# Mutating a nanobody against a cupin domain-containing protein

The target was a cupin domain-containing protein from Actinomycetes.

Target sequence: MAEPRLFLTEPAICLSAAGGVQIATPPRLNLIVGTQLMAVKLVLPAGFDHPWHNHPEHESMGVVVRGRVRMRIGDDDDIELGPGDVWHHPVGVYHSTHAPEEAWVVEMHSPLRPDLVGLQNKE

Starting nanobody, numbered sequentially along the chain: EVQLVESGGGLVQAGGSLRLSCAASGFTFSKKVMTWYRQAPGKEREWVAAITSEDITIYADSVKGRFTISRDNSKNTVYLQMNSLKPEDTAVYYCNVVIRDDSGDVTDYWGQGTQVTVSS

The predicted pose of the binder on its target:
């Protein structure tokens, strides 16, 4: 029987840079990487802002665990999401996320995000 | 000291093939996810392919079916076999490893890059 997988990247990763680009409001994250998908738990600091962007080869779905986030997805109006609310970022669709106060979210990605998969590498 | 050294770039005609190598040292290679990126002139660096320690491979849609990433743990080397090359594949190709310490702090390590030029 395979061992269960947990959020095993302890301590949480401070993502101050990704792909060589600095992140001004770095989130802290834990991740689990499977074969076809991965899950990322994110703690978004107050004032977190991830501006308008897309992922041309990946989609994600997520859920708010604590706090609130504001999102814009594609051509839709801005929406506010609270605990239990779920979103979908379709492949290639532009989106943005803002957290005015600290928020906790879990986001699942498929296919695997190669810019994030390497974060499981420990010394 | 972590070091990544790419090789195998060059000039090739469209439809041709090249094999890139990245020799790694200064870390436990067999336990790490290894990644190839590329950067064309005037463009942002973009991800190309990754291979996990369990040999799970991941490809950008633009190279899927044409490029193959592989690793040889006995030589601490990751490879990128590039077939059916197109002028759009012209770029500097970089090997990358990301390593985090016990505090969760992350360091990106990059090689110097190897130029691939695909002529029409």
């Amino acid at each position: 029987m395979a061992e269960p997988r947990l959020f095993l990247t302890e301590p949480a990763i401070c993502l101050s840079a990704a792909g060589g680009v600095q992140i001004a409001t770095p989130p802290r994250l834990n991740l689990i990487v499977g074969t076809q998908l991965m899950a990322v738990k994110l703690v978004l600091p107050a004032g977190f802002d991830h501006p308008w962007h897309n992922h041309p080869e990946h989609e994600s779905m997520g859920v708010v665990v604590r706090g609130r986030v504001r999102m814009r997805i594609g051509d839709d109006d801005d929406i506010e999401l609270g605990p239990g609310d779920v979103w979908h970022h379709p492949v290639g669709v532009y989106h943005s996320t803002h957290a005015p106060e600290e928020a906790w979210v879990v986001e699942m990605h498929s296919p695997l995000r190669p810019d994030l998969v390497g974060l499981q590498n420990k010394e | 000291e972590v070091q990544l050294v790419e090789s195998g770039g060059g000039l090739v005609q469209a439809g041709g093939s090249l094999r890139l190598s990245c020799a790694a040292s200064g870390f436990t290679f067999s336990k790490k996810v290894m990644t190839w990126y590329r950067q064309a002139p005037g463009k942002e660096r973009e991800w190309v392919a990754a291979i996990t320690s369990e040999d799970i491979t991941i490809y950008a849609d633009s190279v899927k079916g044409r490029f193959t990433i592989s690793r040889d743990n006995s030589k601490n080397t990751v490879y990128l076999q590039m077939n059916s090359l197109k002028p759009e594949d012209t770029a500097v190709y970089y090997c990358n490893v990301v390593i985090r310490d016990d505090s969760g702090d992350v360091t990106d390590y990059w090689g110097q890059g190897t130029q691939v030029t695909v002529s029409s």

All structures and binding outcomes here were computed, and none was measured.

## The CDR1 and CDR3 contacts

The first variant put arginine in place of both Lys32 and Asp108 of the binder. Its predicted grip was looser than that of the starting design, which stayed the incumbent. Lys32 had rested against target Asn121 and hydrogen-bonded to the Lys122 backbone, while Asp108 had only grazed target Gly19 and Gly20. Neither arginine could be placed reliably, so the cause remained unclear.

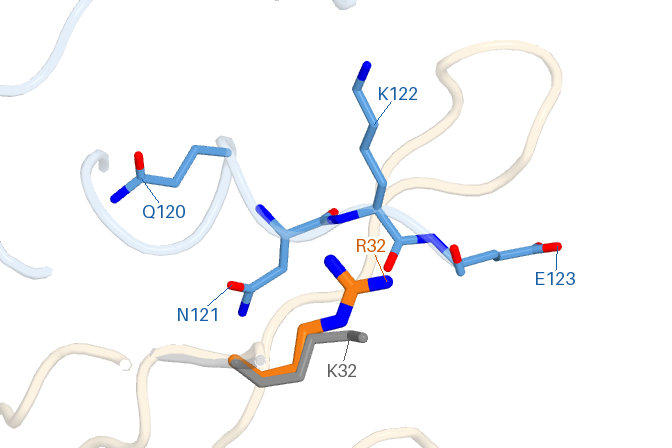
Arginine in place of Lys32, overlaid on the earlier pose near target Asn121 and Lys122, with the old side chain gray, the new one orange and target residues blue. Dashes in these pictures mark polar contacts in a single prediction; the description keeps to bonds found in a majority of the models.

Next came serine in place of Arg100 and glutamate in place of Asp108. Per the model, the pair probably enhanced recognition greatly, and it became the incumbent. Arg100 had touched target Thr9, Ile13 and Lys122, holding its positive charge near that lysine's. Serine gave up those contacts and a bond to the target's Leu119 backbone, but removed the repulsion, kept the backbone pairing with Asn121 and Glu123, and added a hydrogen bond to the Asn121 backbone.

Glutamate, one carbon longer than aspartate, lay against target Ala17 and Ala18 and hydrogen-bonded to the backbone of Gly19 and Gly20. Exposed backbone amides in such a loop suit a carboxylate. The binder's Tyr37 and Trp110 also gained contact with Gly19. Either mutation, or both, could have driven the gain.

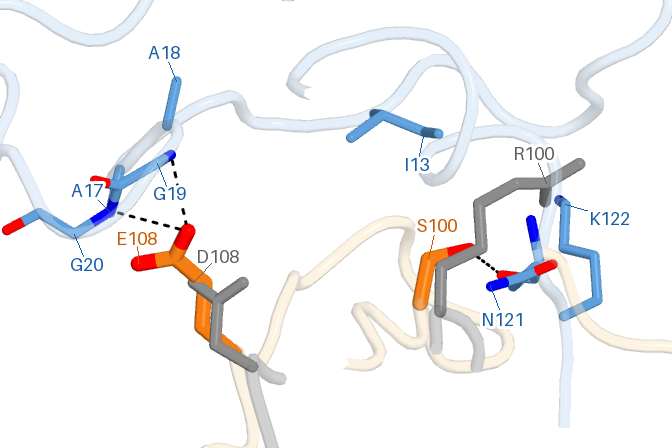
Serine in place of Arg100 and glutamate in place of Asp108, with target Ala17 to Gly20, Asn121 and Lys122.

Histidine in place of Val98, with threonine in place of Glu108, was predicted to be highly unfavorable. Val98 had bonded through its backbone to target Asn121, and Glu108 had held the target's glycine loop. No dependable structure emerged, though threonine was plausibly too short to do glutamate's job.

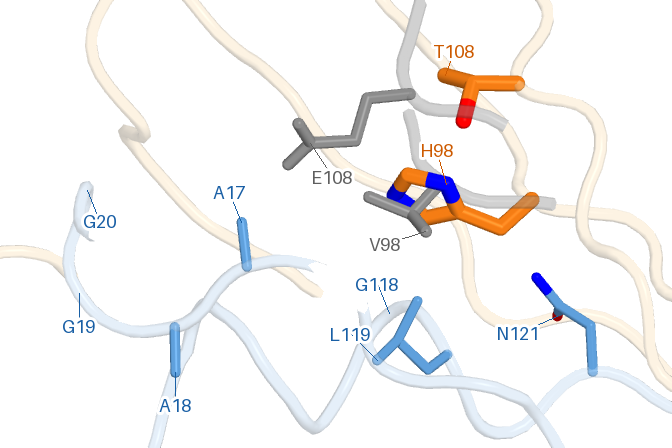
Histidine in place of Val98 and threonine in place of Glu108, with target Ala17 to Gly20 and Asn121.

Once asparagine stood in place of Ser100 and arginine in place of Gly104, the binder was expected to grip far more loosely than the incumbent. The old hydrogen bonds survived, Asn100 added contact with target Ile13 and a bond to the Leu119 backbone, and Arg104 reached target Pro11. These extra contacts did not explain the loss. Possibly the binder's loop needed glycine's freedom to bend.

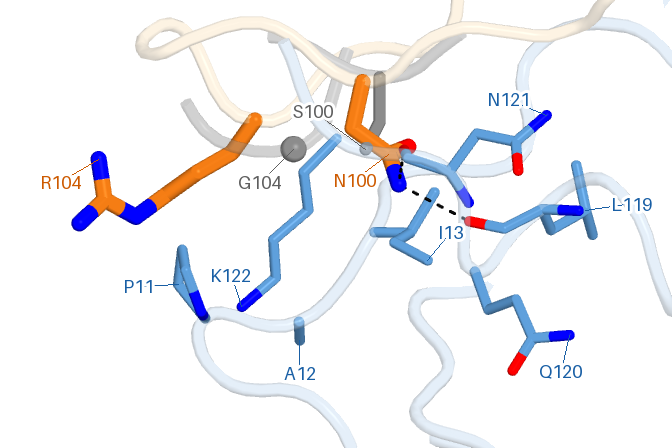
Asparagine in place of Ser100 and arginine in place of Gly104, with target Pro11, Ile13, Leu119 and Asn121.

## CDR2 and the neighboring loops

Given glutamine in place of Lys32 and tryptophan in place of Ile58, the model expected greatly diminished binding. Lys32 had engaged target Asn121 and Lys122, and Ile58 had sat on the hydrophobic target residues Leu112 and Val117. The new complex was too uncertain to show whether losing the lysine or adding a bulky ring mattered more.

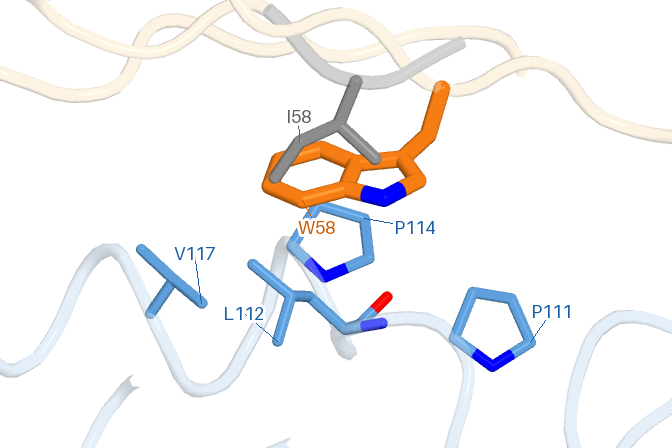
Tryptophan in place of Ile58, with target Pro111, Leu112, Pro114 and Val117.

With histidine in place of Ser100 and serine in place of Gly104, the computed grip was much looser than the incumbent's. Both original residues had paired backbone to backbone with the target, Ser100 with Asn121 and Glu123, and Gly104 with Cys14. No trustworthy pose was found, but this second setback at the same positions suggested that at least one needed to stay small.

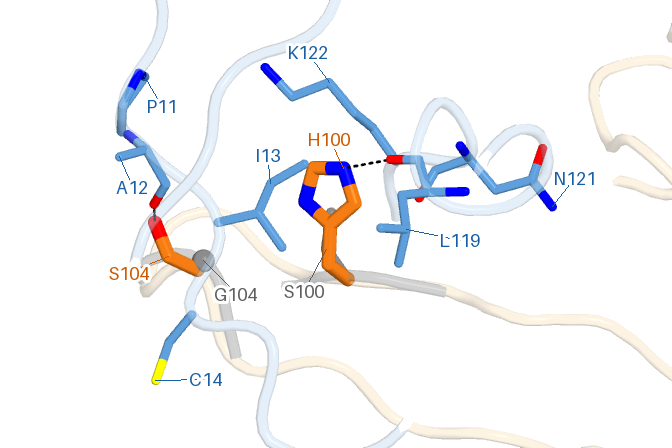
Histidine in place of Ser100 and serine in place of Gly104, with target Ile13, Cys14 and Asn121.

Arginine in place of Glu108 was then tried alone. Per the model, it probably impaired recognition severely. Its placement was unresolved, but chemistry offered a likely reason: arginine's side chain donates hydrogen bonds, so it could not replace a carboxylate accepting them from the backbone of target Gly19 and Gly20.

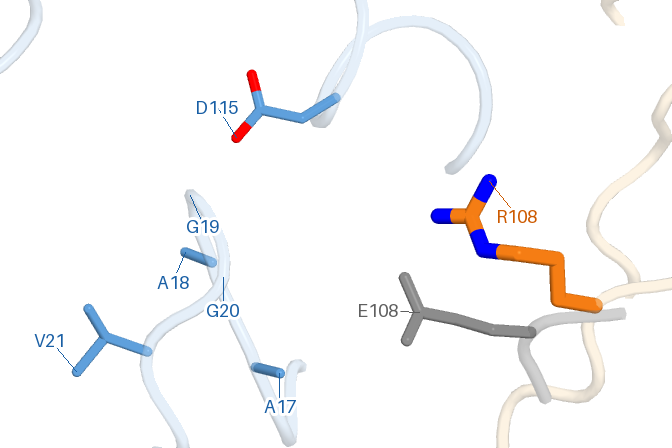
Arginine in place of Glu108, with target Ala17 to Val21 and Asp115.

Isoleucine in place of Val33, with tyrosine in place of Ile58, was computed to be favorable, and both were carried forward. Ile33 kept valine's contacts with target Val117 and Gly118 and its backbone bond to Asn121, and now also leaned on that asparagine. Tyr58 covered target Pro114 as well as Leu112 and Val117. In the binder's framework, Trp47 gained contact with target Asp115, and Trp110 with target Gly20. Fuller coverage of the target's helix probably helped, though the two mutations' shares could not be separated.

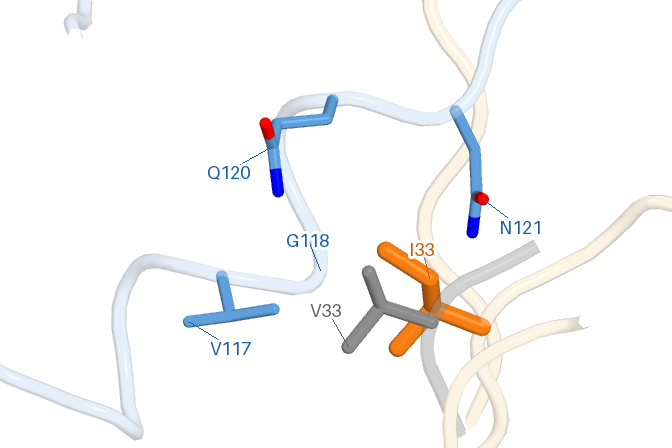
Isoleucine in place of Val33, with target Val117, Gly118, Gln120 and Asn121.

## Along the CDR3 loop

Once glutamate was put in place of Asp101 and glycine in place of Glu108, the modelled grip was far looser than the new incumbent's. Asp101 had lain against target Glu123. The model settled on no clear arrangement, but glycine had no side chain to offer the target's Ala17 to Gly20 loop, a likely source of the loss.

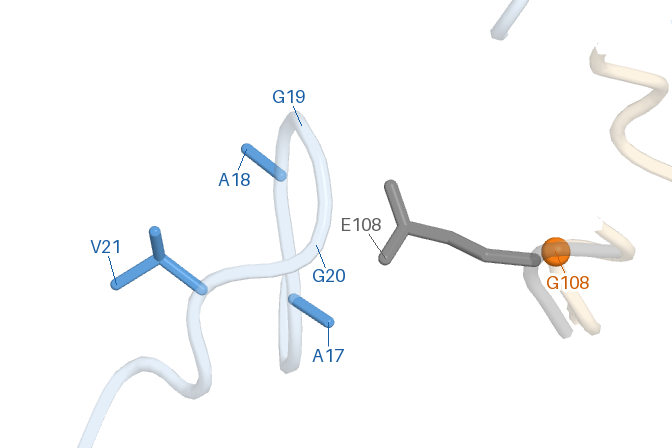
Glycine in place of Glu108, overlaid on the earlier pose near target Ala17 to Val21.

The variant with only tyrosine in place of Glu108 had a much looser predicted grip. Tyrosine touched target Ala18 and Gly19 and bonded to the Gly19 backbone, but lost the Ala17 contact and the Gly20 bond. Binder Tyr37 also left target Gly19, and binder Ile99 left target Lys122. A neutral ring with one hydroxyl was apparently a poor substitute for a carboxylate.

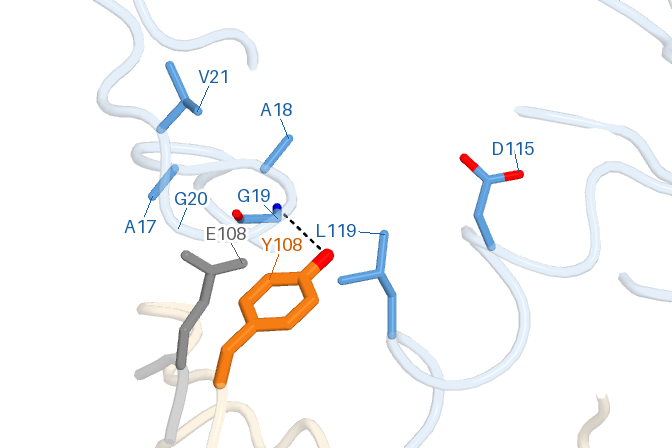
Tyrosine in place of Glu108, with target Ala17 to Val21, Asp115 and Leu119.

Another variant had tryptophan in place of Asp102 and phenylalanine in place of Ser103. According to the model, recognition probably suffered badly. Asp102 had only brushed target Pro11, and Ser103 had bonded through its backbone to target Arg28. Without a credible pose for the two aromatic residues, these sparse contacts left the drop unexplained.

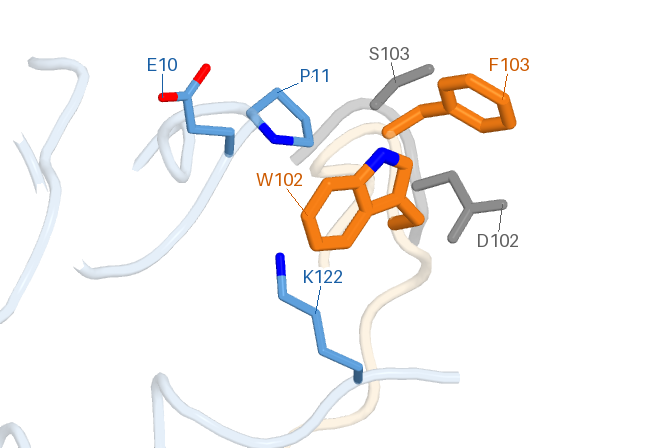
Tryptophan in place of Asp102 and phenylalanine in place of Ser103, overlaid on the earlier pose near target Glu10, Pro11 and Lys122.

Aspartate in place of Tyr58, with arginine in place of Ser100, came out as strongly unfavorable in the prediction. The short, charged Asp58 scarcely reached target Leu112 and left Pro114 and Val117. Arg100 recovered its original contacts, along with its position near the like charge of target Lys122. Binder Ile33, Trp47 and Ile99 lost some packing, while Val106 and Glu108 gained some. Both the uncovered hydrophobic patch and the restored repulsion may have contributed.

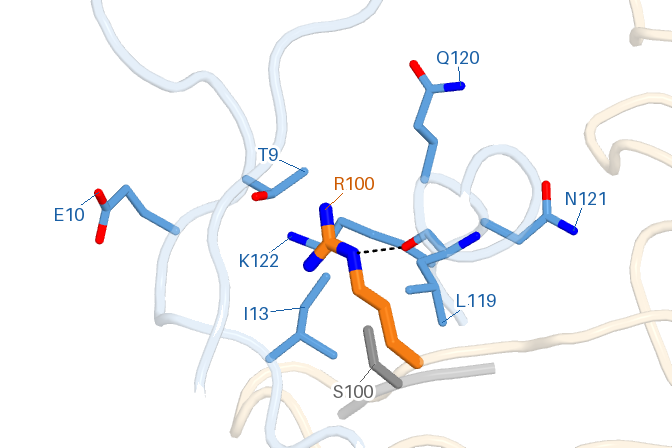
Arginine in place of Ser100, with target Thr9, Ile13, Leu119 and Lys122.

Given isoleucine in place of Val106, the model expected improved binding, and this variant became the incumbent. Valine had touched target Ile13, whereas isoleucine settled against Leu15. As the only mutation, it accounted for the gain, presumably because the extra carbon allowed a snugger hydrophobic fit.

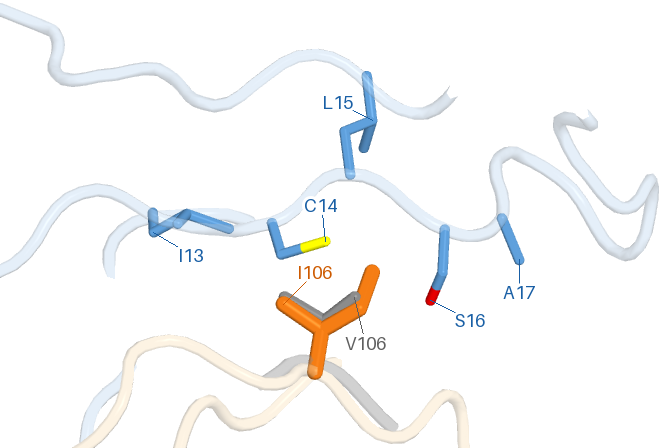
Isoleucine in place of Val106, with target Ile13 to Ala17.

## The CDR3 base and the target helix

Once glycine was in place of Val98 and proline in place of Asp101, the binder was predicted to hold on far more loosely than the incumbent. Gly98 kept the backbone bond to target Asn121, and Pro101 touched target Glu123 without aspartate's charge repulsion. Binder Ser100 gained contact with target Ile13, and Ile106 a backbone bond to target Cys14. However, Ser100 lost its extra bond to Asn121, and Ile99 lost target Lys122. A flexible glycine and a rigid proline may together have distorted this stretch.

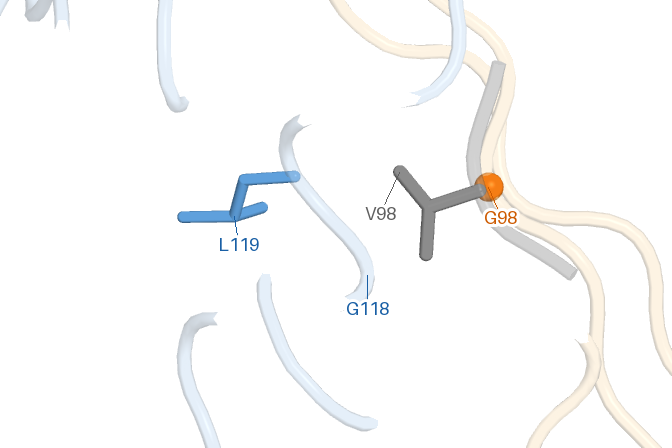
Glycine in place of Val98, with target Gly118 and Leu119.

With valine in place of Ile33 and isoleucine in place of Val98, the modelled grip was much looser than before. Val33 lacked the contact that Ile33 made with target Gln120 in the incumbent. Ile98 added packing against target Leu119, but binder Ile99 lost target Lys122. Both mutated positions kept their backbone bonds to target Asn121, so side-chain fit was the likelier problem, although such modest shifts hardly explained so large a loss.

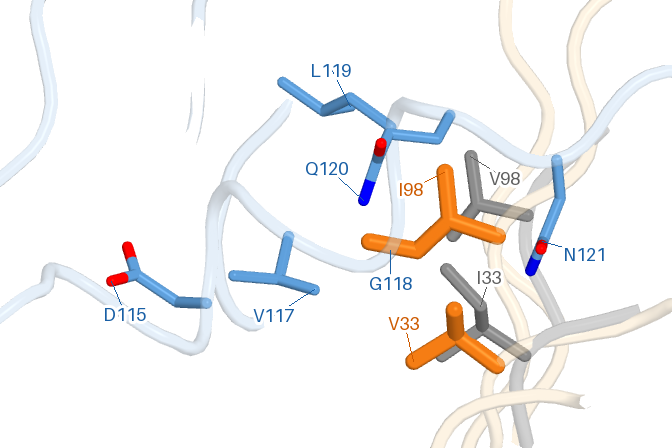
Valine in place of Ile33 and isoleucine in place of Val98, with target Val117 to Asn121.

Phenylalanine in place of Ile33 was paired with arginine in place of Tyr58. Per the model, this probably weakened recognition greatly. Phe33 kept its backbone bond but no longer packed against target Gln120 or Asn121. Arg58 traded the target's Leu112, Pro114 and Val117 patch for a bond to the Thr35 backbone, and binder Trp47 lost target Asp115. New contacts from binder Ala50 to target Pro114 and from Ile106 to target Leu119 apparently could not compensate.

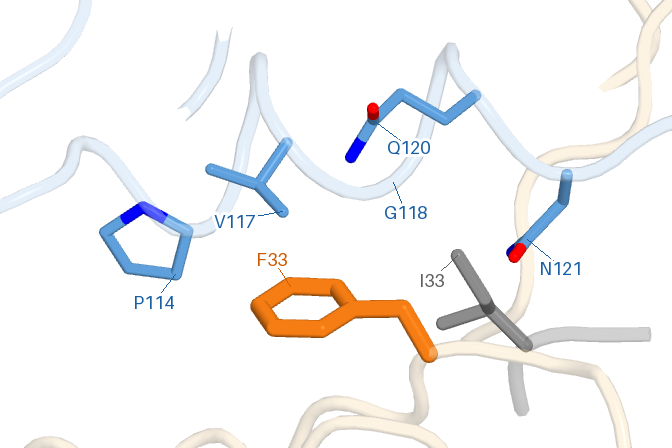
Phenylalanine in place of Ile33, with target Val117, Gly118, Gln120 and Asn121.

Asparagine in place of Val98, with serine in place of Gly104, was modelled as very unfavorable. The original residues had made backbone bonds to target Asn121 and Cys14, respectively. The variant's geometry was too doubtful to tell what became of them.

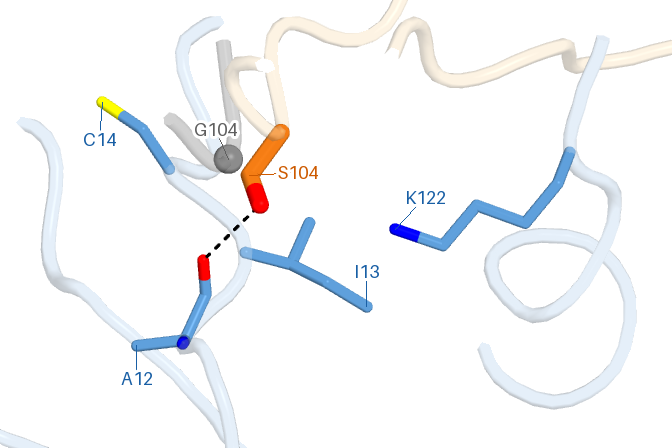
Serine in place of Gly104, with target Ala12, Ile13, Cys14 and Lys122.

Once asparagine in place of Val98 was combined with tyrosine in place of Ile106, the expected grip was far looser than the incumbent's. Asn98 retained the backbone bond to target Asn121, and Tyr106 spread over target Ile13 and Leu119 as well as Leu15. The contacts gave no reason for the loss. Burying a polar asparagine or accommodating the large ring might have been costly.

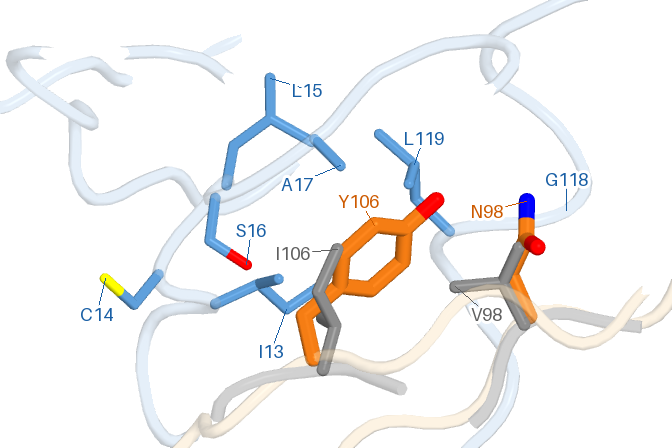
Asparagine in place of Val98 and tyrosine in place of Ile106, with target Ile13, Leu15, Gly118 and Leu119.

## The interface as a whole

The best design carried Ile33, Tyr58, Ser100, Ile106 and Glu108, and its predicted binding was far better than the starting nanobody's.

Its sequence: EVQLVESGGGLVQAGGSLRLSCAASGFTFSKKIMTWYRQAPGKEREWVAAITSEDITYYADSVKGRFTISRDNSKNTVYLQMNSLKPEDTAVYYCNVVISDDSGDITEYWGQGTQVTVSS

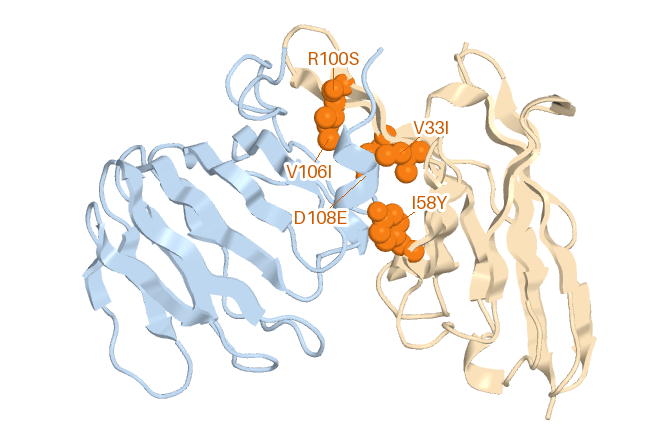
The whole final complex, with the target pale blue, the binder pale orange and the side chains that differ from the start as orange spheres.

The predictions favored a binder that hydrogen-bonded to the backbone of the target's loops and covered the hydrophobic surface nearby. The clearest preference was for glutamate at binder position 108, reaching target Gly19 and Gly20. Isoleucine at 106, against target Leu15, was also supported by a single mutation.

The other preferences rested on paired mutations and were less certain. On and beside the target's helix, the model favored isoleucine at binder position 33 and tyrosine at 58. Along target Asn121 to Glu123, it favored a small, neutral serine at 100, with binder Lys32 and Val98 retained. Binder Gly104, paired with target Cys14, was also best left alone.

The predictions argued against replacing Glu108, putting positive charge near target Lys122, placing a charged residue at 58, or loading 102 and 103 with aromatic rings. They also gave no reason to enlarge side chains just to add contacts, since several variants touched more of the target and were still predicted to bind much worse.